# Fitting an antibody to an archease domain-containing protein

How can an antibody grip a surface that mixes exposed backbone, hydrophobic side chains and charges of both signs? Polar groups need partners to replace the water they lose on burial, while hydrophobic groups need a close fit. The strands and C-terminal tail of an archease domain-containing protein from Candidatus Acetothermia bacterium pose this problem. Nothing here has been measured: structures and binding outcomes alike are computed predictions.

Target sequence: MEEIIIQRDEQNRILGLTGRGMEEGSLATTSTLHFLQATISSMTDYLHVTPDFSVGKELHLVVDRSDSHLNREIDAIMETLVIGLKMLAKEYPGDFVVHEATVSIRV

Starting antibody Fv: VH: EVQLVESGGGLVQPGGSLKLSCAASGFTLSKYYVHWVRQASGKGLEWVGRIESKSNNYATAYAASMRGRLTISRDDSKNTAFLQMNSLKSDDTAMYYCVIYQVTGPPQWGQGTLVTVSS VL: DIVMTQSPLSLSVTPGEPASISCRSSQSLYREGQLQEIEWYLQKPGQSPQPLIYLIILRASGVPDRFSGSGSGTDFTLKIIRVEAEDAGTYYCMQAQHLPPTFGQGTRLEIK

Co-folded model of the target and the binder:
């Protein structure tokens, strides 16, 4: 079971995501990694911001919102990613789930 | 490696004051909220307060039992947060921990510093 | 403040057997479509609390697969499939969803 947790702030902006249960050779995992690579490349190459990204037992992505002038562009990119991930979850309902969490007290 | 190290604990008389430090290494503290949590000997854990990041204007929040006696501050140029405690009482005797939260991943805890308030 | 109530307060388990610890909140933490901010900690004598689980279900780095978390709303559970000697200590749950964050009173796990 691949699980993605979207972490948002009190303003409903995406701060990052956590992925677990990634499975080598899985179509769901391969599609997730492609979406993430496109998202990261959009931020680095187009917006010139570098998100923190790591893949190991768990996948972690943290967006860089240090330049608040880019918040609208970051939101558009990240919400597109989340829509894509939710479409994957509908396609693979036994193998893939997306959770949401608001983490404003913690972060 | 990511570390949080608390210091400044010790023995103090009731009514006294003490300032604790939480020094971060291996990461930049300025991006994170810093929380303080305490644990009296043989008892449970109690959240004490927090200070927010620079982007949130260093806003603070405190446990109701501690309001008016505590000031949480930070110096991001020294990668350090502080807990100033005033008008200390015997029931403030505890191990004090600093805790940070990242956007993803588990919280990071320091090893704690002991405060003893005794007449 | 939200009171977190743990059950049992003390548990003695034979190595290799399962253990289960319950945590109940005094008011519902349910948010439709969202995980609640529930954390579990293990504290060994003379040590700081170490994170085990966050966001109900996520294992902290280095935590073995035998630990799992579940629950929703008011009722949350930590399970250990096969208890090992190194699992001895005091377990705390915590809600981080509402100010002030609050901890359960603790559950002491002893190995027979």

Numbering runs sequentially along each chain. Each trial edits the incumbent, the best design so far, and its edits are carried forward only where stated.

## CDR-H3 and CDR-L2 against the strands

Is the antibody predicted to bind better or worse with isoleucine in place of heavy-chain Thr104, phenylalanine in place of light-chain Leu55 and arginine in place of light-chain Leu58? Worse, by prediction. The pose shifts, and Ile104, lacking threonine's hydroxyl, gives up a hydrogen bond to target His60 and moves to target Ile5, Thr18 and Arg20. Light-chain Phe55 trades target Gln7 for Arg106. Light-chain Arg58 forms a salt bridge with target Glu3 but sits near the like-charged target Arg20.

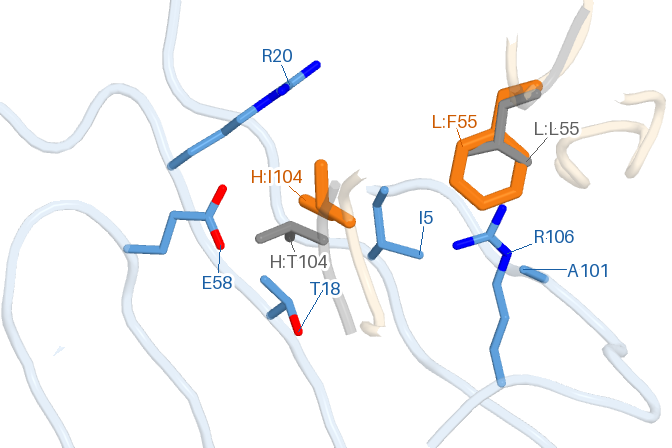
Heavy-chain Ile104 and light-chain Phe55 (orange), with the old side chains (gray) laid onto the new pose, among target residues (blue) including Ile5, Arg20 and Arg106. In every panel, a dashed line is a polar contact in that particular model; the text goes by what most predictions agree on, which may be fewer bonds.

Is there any binding benefit from leucine in place of heavy-chain Tyr101, isoleucine in place of light-chain Leu35 and tyrosine in place of light-chain Leu58? None; they are a large predicted liability. The original residues lie against target Arg106, His99 and Arg20, respectively. No reliable pose emerges, so the cause stays unclear.

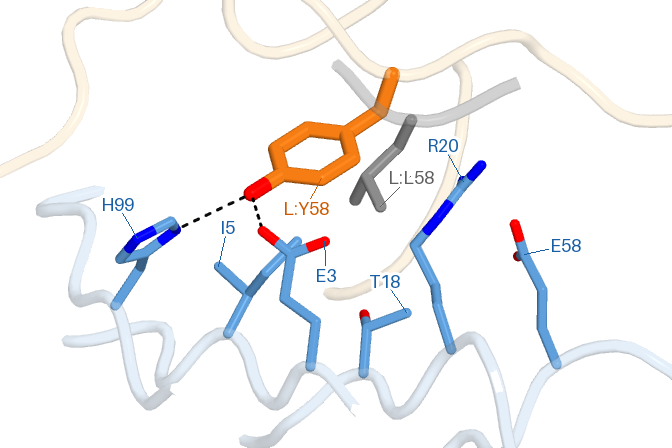
Tyrosine in place of light-chain Leu58, near target Ile5, Thr18 and Arg20.

With tryptophan in place of heavy-chain Thr104, does the antibody become less sticky toward the target? Yes, far less, the model predicts. Threonine fits against target Leu17, His60 and Val62, whereas the variant cannot be placed with confidence. The large indole probably neither fits there nor reproduces the hydrogen bond to His60.

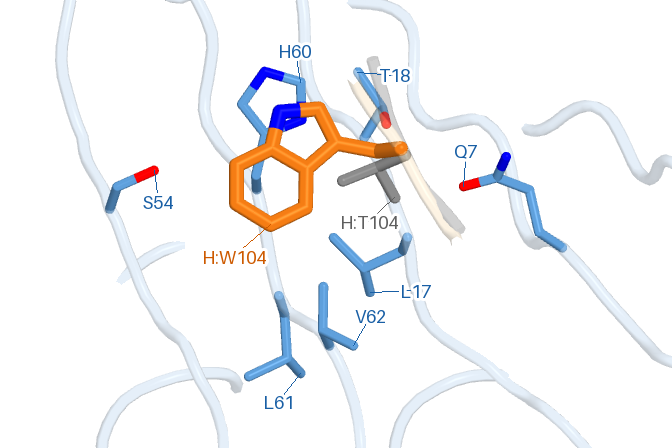
Tryptophan in place of heavy-chain Thr104, near target Leu17, His60 and Val62.

Can leucine in place of heavy-chain Ser53, tyrosine in place of heavy-chain Gln102 and isoleucine in place of light-chain Leu58 be regarded as beneficial? Yes, predicted binding improves, and this becomes the incumbent. Where glutamine only grazes target Val107, Tyr102 hydrogen-bonds to target Asp52 and rests on Val62. Heavy-chain Lys31 gains a salt bridge to the same aspartate. Light-chain Ile58 keeps target Ile5 and Arg20, while heavy-chain position 53 still makes no lasting contact. The tyrosine is a plausible contributor, but this trial does not isolate it.

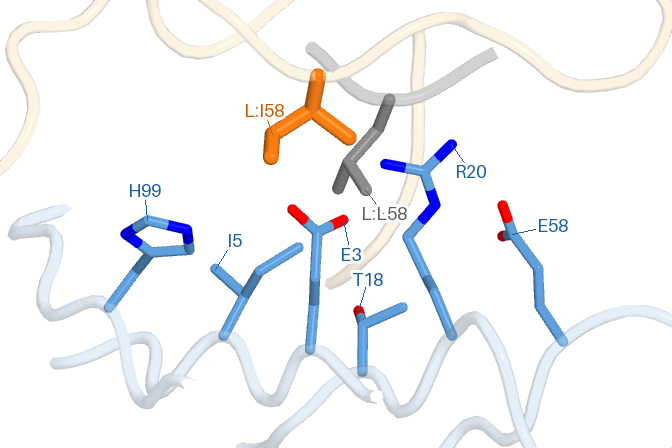
Isoleucine in place of light-chain Leu58, near target Ile5, Thr18 and Arg20.

## Around the target's C-terminal tail

Would predicted binding be better or worse with tyrosine in place of heavy-chain Gly105 and arginine in place of light-chain Gly33? Far worse, in the model, with no dependable pose. The heavy-chain glycine's backbone hydrogen-bonds to target Arg106, and the light-chain glycine brushes target Glu100. Either loop may need glycine's small size or backbone freedom.

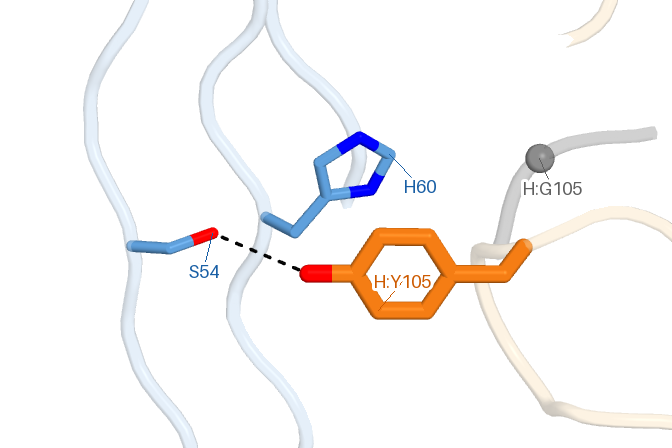
Tyrosine in place of heavy-chain Gly105, near target Ser54 and His60.

Does any benefit come from leucine in place of heavy-chain Tyr33 and isoleucine in place of heavy-chain Arg50? None; the pair is a predicted liability. Leucine keeps the tyrosine's contact with target Arg106 but loses Val107. Isoleucine's side chain cannot replace arginine's hydrogen bond to the backbone of target Ile105. Either loss could loosen the hold on the tail.

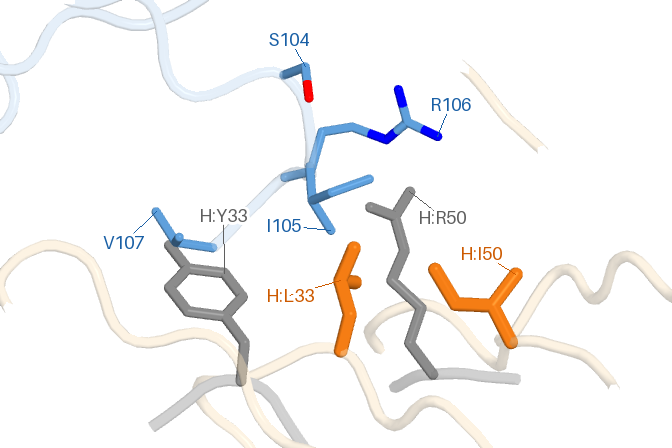
Leucine and isoleucine in place of heavy-chain Tyr33 and Arg50, beside target Ser104 through Val107.

With aspartate in place of light-chain Arg59 and phenylalanine in place of light-chain Leu99, does the antibody become less sticky? No, it should be about equally sticky by prediction, and the incumbent stays. Position 59 loses its backbone hydrogen bond to target Arg20, and position 99 leaves target Ile105. New contacts to that isoleucine from heavy-chain His35 and Tyr101 may compensate.

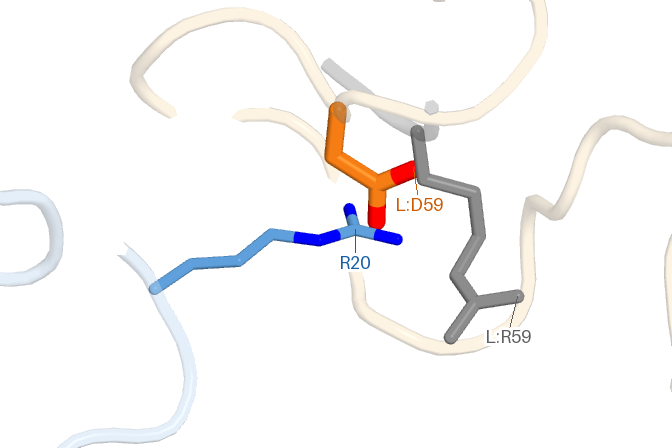
Aspartate in place of light-chain Arg59, near target Arg20.

Can tyrosine in place of heavy-chain Asn56 and serine in place of light-chain Ala96 be considered beneficial? No, they are predicted to be strongly detrimental. Serine settles against target Ile105, while tyrosine loses asparagine's faint touch on target Val107. Elsewhere, heavy-chain Tyr102 lets go of target Asp52 and Val62, which suggests an indirect cost.

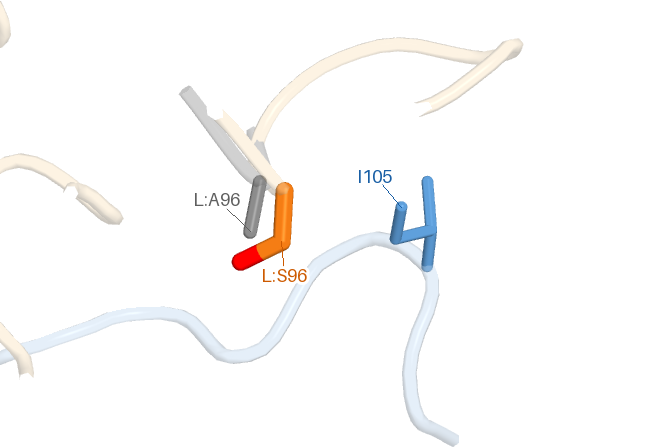
Serine in place of light-chain Ala96, beside target Ile105.

Is the antibody expected to bind better or worse with phenylalanine in place of heavy-chain Tyr33, serine in place of heavy-chain Thr104 and methionine in place of light-chain Arg31? Far worse, as computed. The original residues meet the target's tail, His60 and Thr102, respectively, and the variant has no trustworthy pose. The heavy-chain edits remove only a hydroxyl and a methyl, but their effects cannot be separated from the loss of arginine.

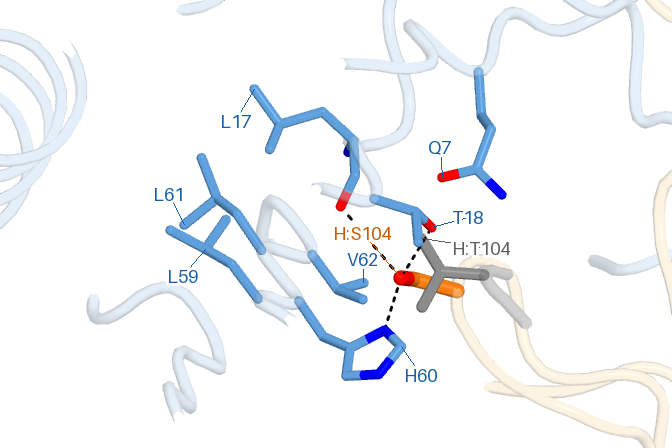
Serine in place of heavy-chain Thr104, near target Gln7, Leu17 and His60.

Is anything gained from aspartate in place of heavy-chain Glu52 and alanine in place of heavy-chain Val103? No, predicted binding weakens. Aspartate only skims target Val107, where glutamate fits closely, and alanine keeps target Val62 but loses Leu15. Heavy-chain Thr104 also parts from target His60. The shorter side chains seem to lack the necessary reach.

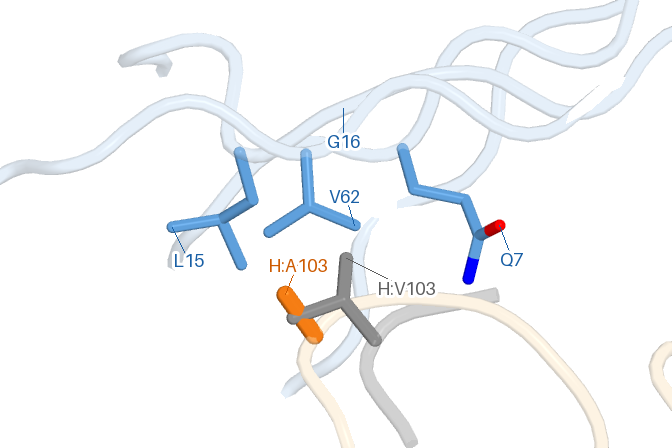
Alanine in place of heavy-chain Val103, near target Leu15 and Val62.

With aspartate in place of light-chain Leu99, does the antibody become less sticky? Yes, much less, by prediction. This CDR-L3 position loses target Ile105, and heavy-chain Arg50 and Tyr102 lose hydrogen bonds. The earlier variant with phenylalanine here also lost that packing without evident harm, so a charge beside the hydrophobic isoleucine is the likelier problem.

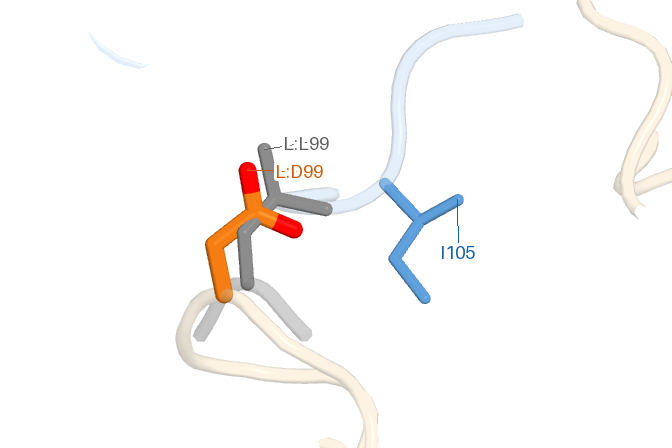
Aspartate in place of light-chain Leu99, near target Ile105.

Can phenylalanine in place of heavy-chain Tyr33, asparagine in place of heavy-chain Tyr101 and valine in place of light-chain Glu37 be regarded as helpful? No, they are expected to be very harmful. Both tyrosines lean on target Arg106, and the glutamate hydrogen-bonds to target Ser104. Removing aromatic and polar partners may release the tail, though no credible pose is available to show it.

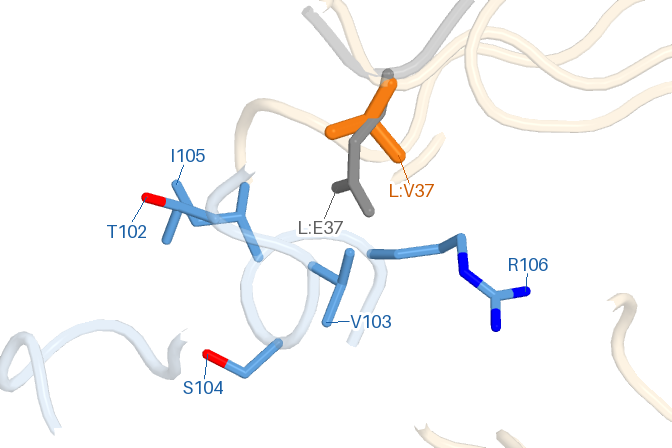
Valine in place of light-chain Glu37, near target Val103, Ser104 and Arg106.

## The strand contacts and their surroundings

Would modelled binding be better or worse with valine in place of light-chain Ala60? Better, by prediction, and the edit joins the incumbent. Neither residue at this CDR-L2 position makes steady contact with the target, so the contacts do not explain the gain.

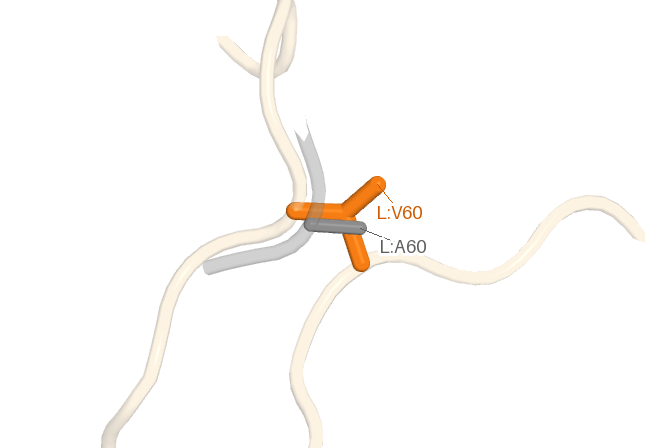
Valine in place of light-chain Ala60, with no target residue close enough to draw.

Is there any benefit from phenylalanine in place of heavy-chain Tyr102? None; it is a predicted liability. Only a hydroxyl is removed, yet the residue loses its hydrogen bond to target Asp52, its packing against Val62 and its backbone bond to Arg106. The hydroxyl appears to anchor the whole residue.

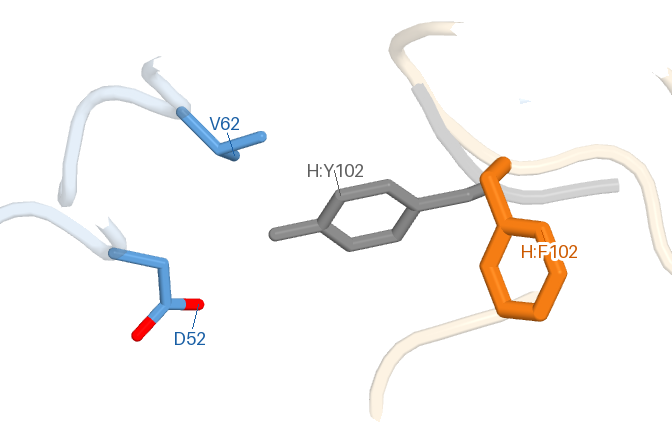
Phenylalanine in place of heavy-chain Tyr102, near target Asp52 and Val62.

With threonine in place of light-chain Gln34 and isoleucine in place of light-chain Gln97, does the antibody become less sticky? No, it is predicted to be stickier, and both edits enter the incumbent. Threonine keeps glutamine's hydrogen bonding to target Thr102 and extends it to the backbone of target Glu100 and Ala101. Light-chain Arg31 finds new bonds to target Glu10, Asn12 and Thr102, while light-chain position 97 remains in glancing contact. A short polar side chain may suit this exposed strand, although neither edit is tested alone.

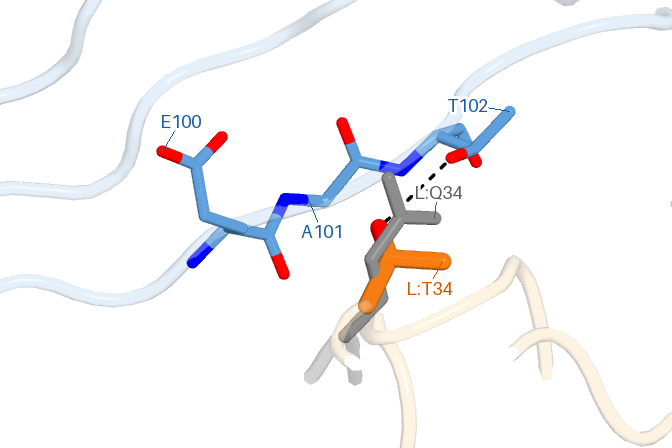
Threonine in place of light-chain Gln34, beside target Glu100, Ala101 and Thr102.

Can glutamate in place of heavy-chain Tyr101 and phenylalanine in place of light-chain Ile58 be counted as beneficial? No, modelled binding is far worse. Glutamate still lies against target Arg106 but forms no salt bridge, despite the opposite charges. Phenylalanine adds contact with target His99. Meanwhile, heavy-chain Tyr102 loses its bond to target Asp52, which may outweigh the extra packing.

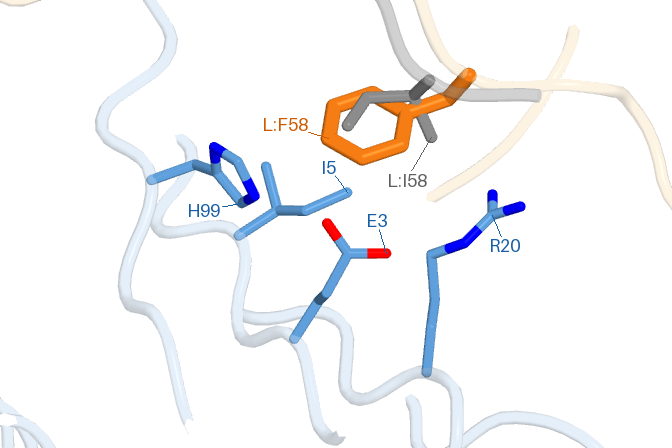
Phenylalanine in place of light-chain Ile58, near target Ile5, Arg20 and His99.

Is the antibody predicted to bind better or worse with lysine, methionine and tryptophan in place of light-chain Arg31, Ala96 and Pro101, respectively? Far worse, as modelled. Lysine keeps the charge but loses arginine's hydrogen bonds to target Glu10, Asn12 and Thr102. Tryptophan stays against target Ile105, while methionine scarcely meets it and heavy-chain Arg50 stops packing there. Lost bonds and crowding could both contribute.

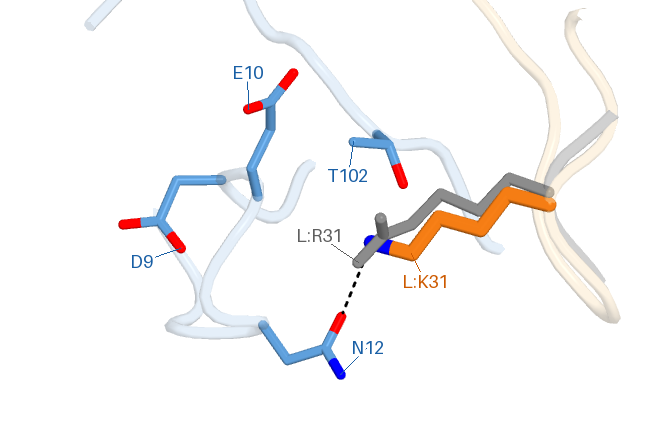
Lysine in place of light-chain Arg31, near target Glu10, Asn12 and Thr102.

Does any benefit come from leucine in place of heavy-chain Lys31, aspartate in place of heavy-chain Tyr102 and glutamine in place of light-chain Leu35? None; they are a large predicted liability, and the pose becomes uncertain. Target Asp52 would lose its lysine and tyrosine partners and might face another negative charge. Glutamine also replaces a hydrophobic neighbour of target His99 and Ala101.

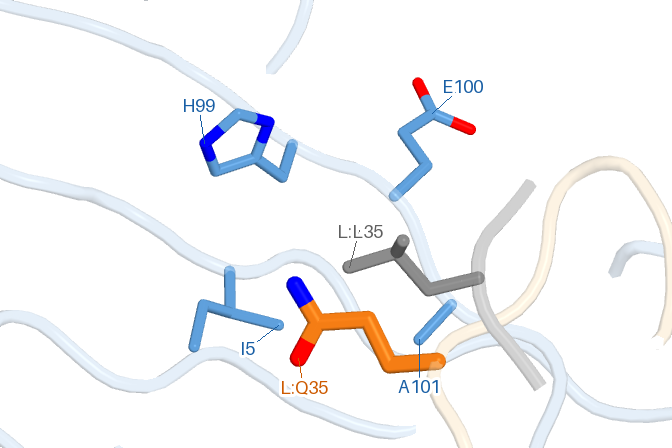
Glutamine in place of light-chain Leu35, near target His99, Glu100 and Ala101.

## The whole interface

The best design carries heavy-chain Leu53 and Tyr102 with light-chain Thr34, Ile58, Val60 and Ile97. It is predicted to bind far better than the starting antibody, with a confidently modelled interface.

Final sequence: VH: EVQLVESGGGLVQPGGSLKLSCAASGFTLSKYYVHWVRQASGKGLEWVGRIELKSNNYATAYAASMRGRLTISRDDSKNTAFLQMNSLKSDDTAMYYCVIYYVTGPPQWGQGTLVTVSS VL: DIVMTQSPLSLSVTPGEPASISCRSSQSLYREGTLQEIEWYLQKPGQSPQPLIYLIIIRVSGVPDRFSGSGSGTDFTLKIIRVEAEDAGTYYCMQAIHLPPTFGQGTRLEIK

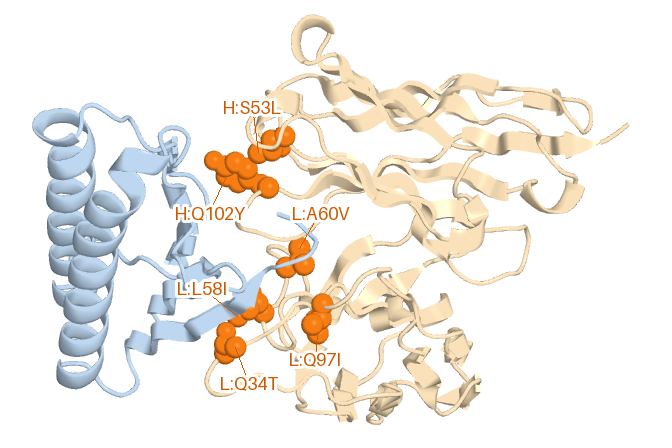
The final complex, with the target pale blue, the antibody pale orange and side chains that differ from the start as orange spheres.

On the strands, the predictions favor a CDR-H3 that combines packing with hydrogen bonds. Heavy-chain Tyr102 offers its hydroxyl to target Asp52, supported by the positive charge of heavy-chain Lys31. Heavy-chain Val103 covers target Leu15 and Val62, and the compact heavy-chain Thr104 bonds to target His60. Light-chain Arg31, Thr34 and Leu35 supply hydrogen bonds along target Glu100 to Thr102, and the aliphatic light-chain Ile58 meets target Ile5 and Arg20.

At the tail, they favor surrounding target Arg106 with the rings of heavy-chain Tyr33 and Tyr101, the backbone of heavy-chain Gly105 and the acidic light-chain Glu37. Target Ile105 sits among the nonpolar light-chain Ala96, Leu99 and Pro101, with heavy-chain Arg50 holding its backbone.

Many of these preferences rest on grouped edits. The clearest predicted things to avoid, each tested alone, are a bulky ring at heavy-chain position 104, a negative charge at light-chain position 99 and removal of the hydroxyl from heavy-chain Tyr102.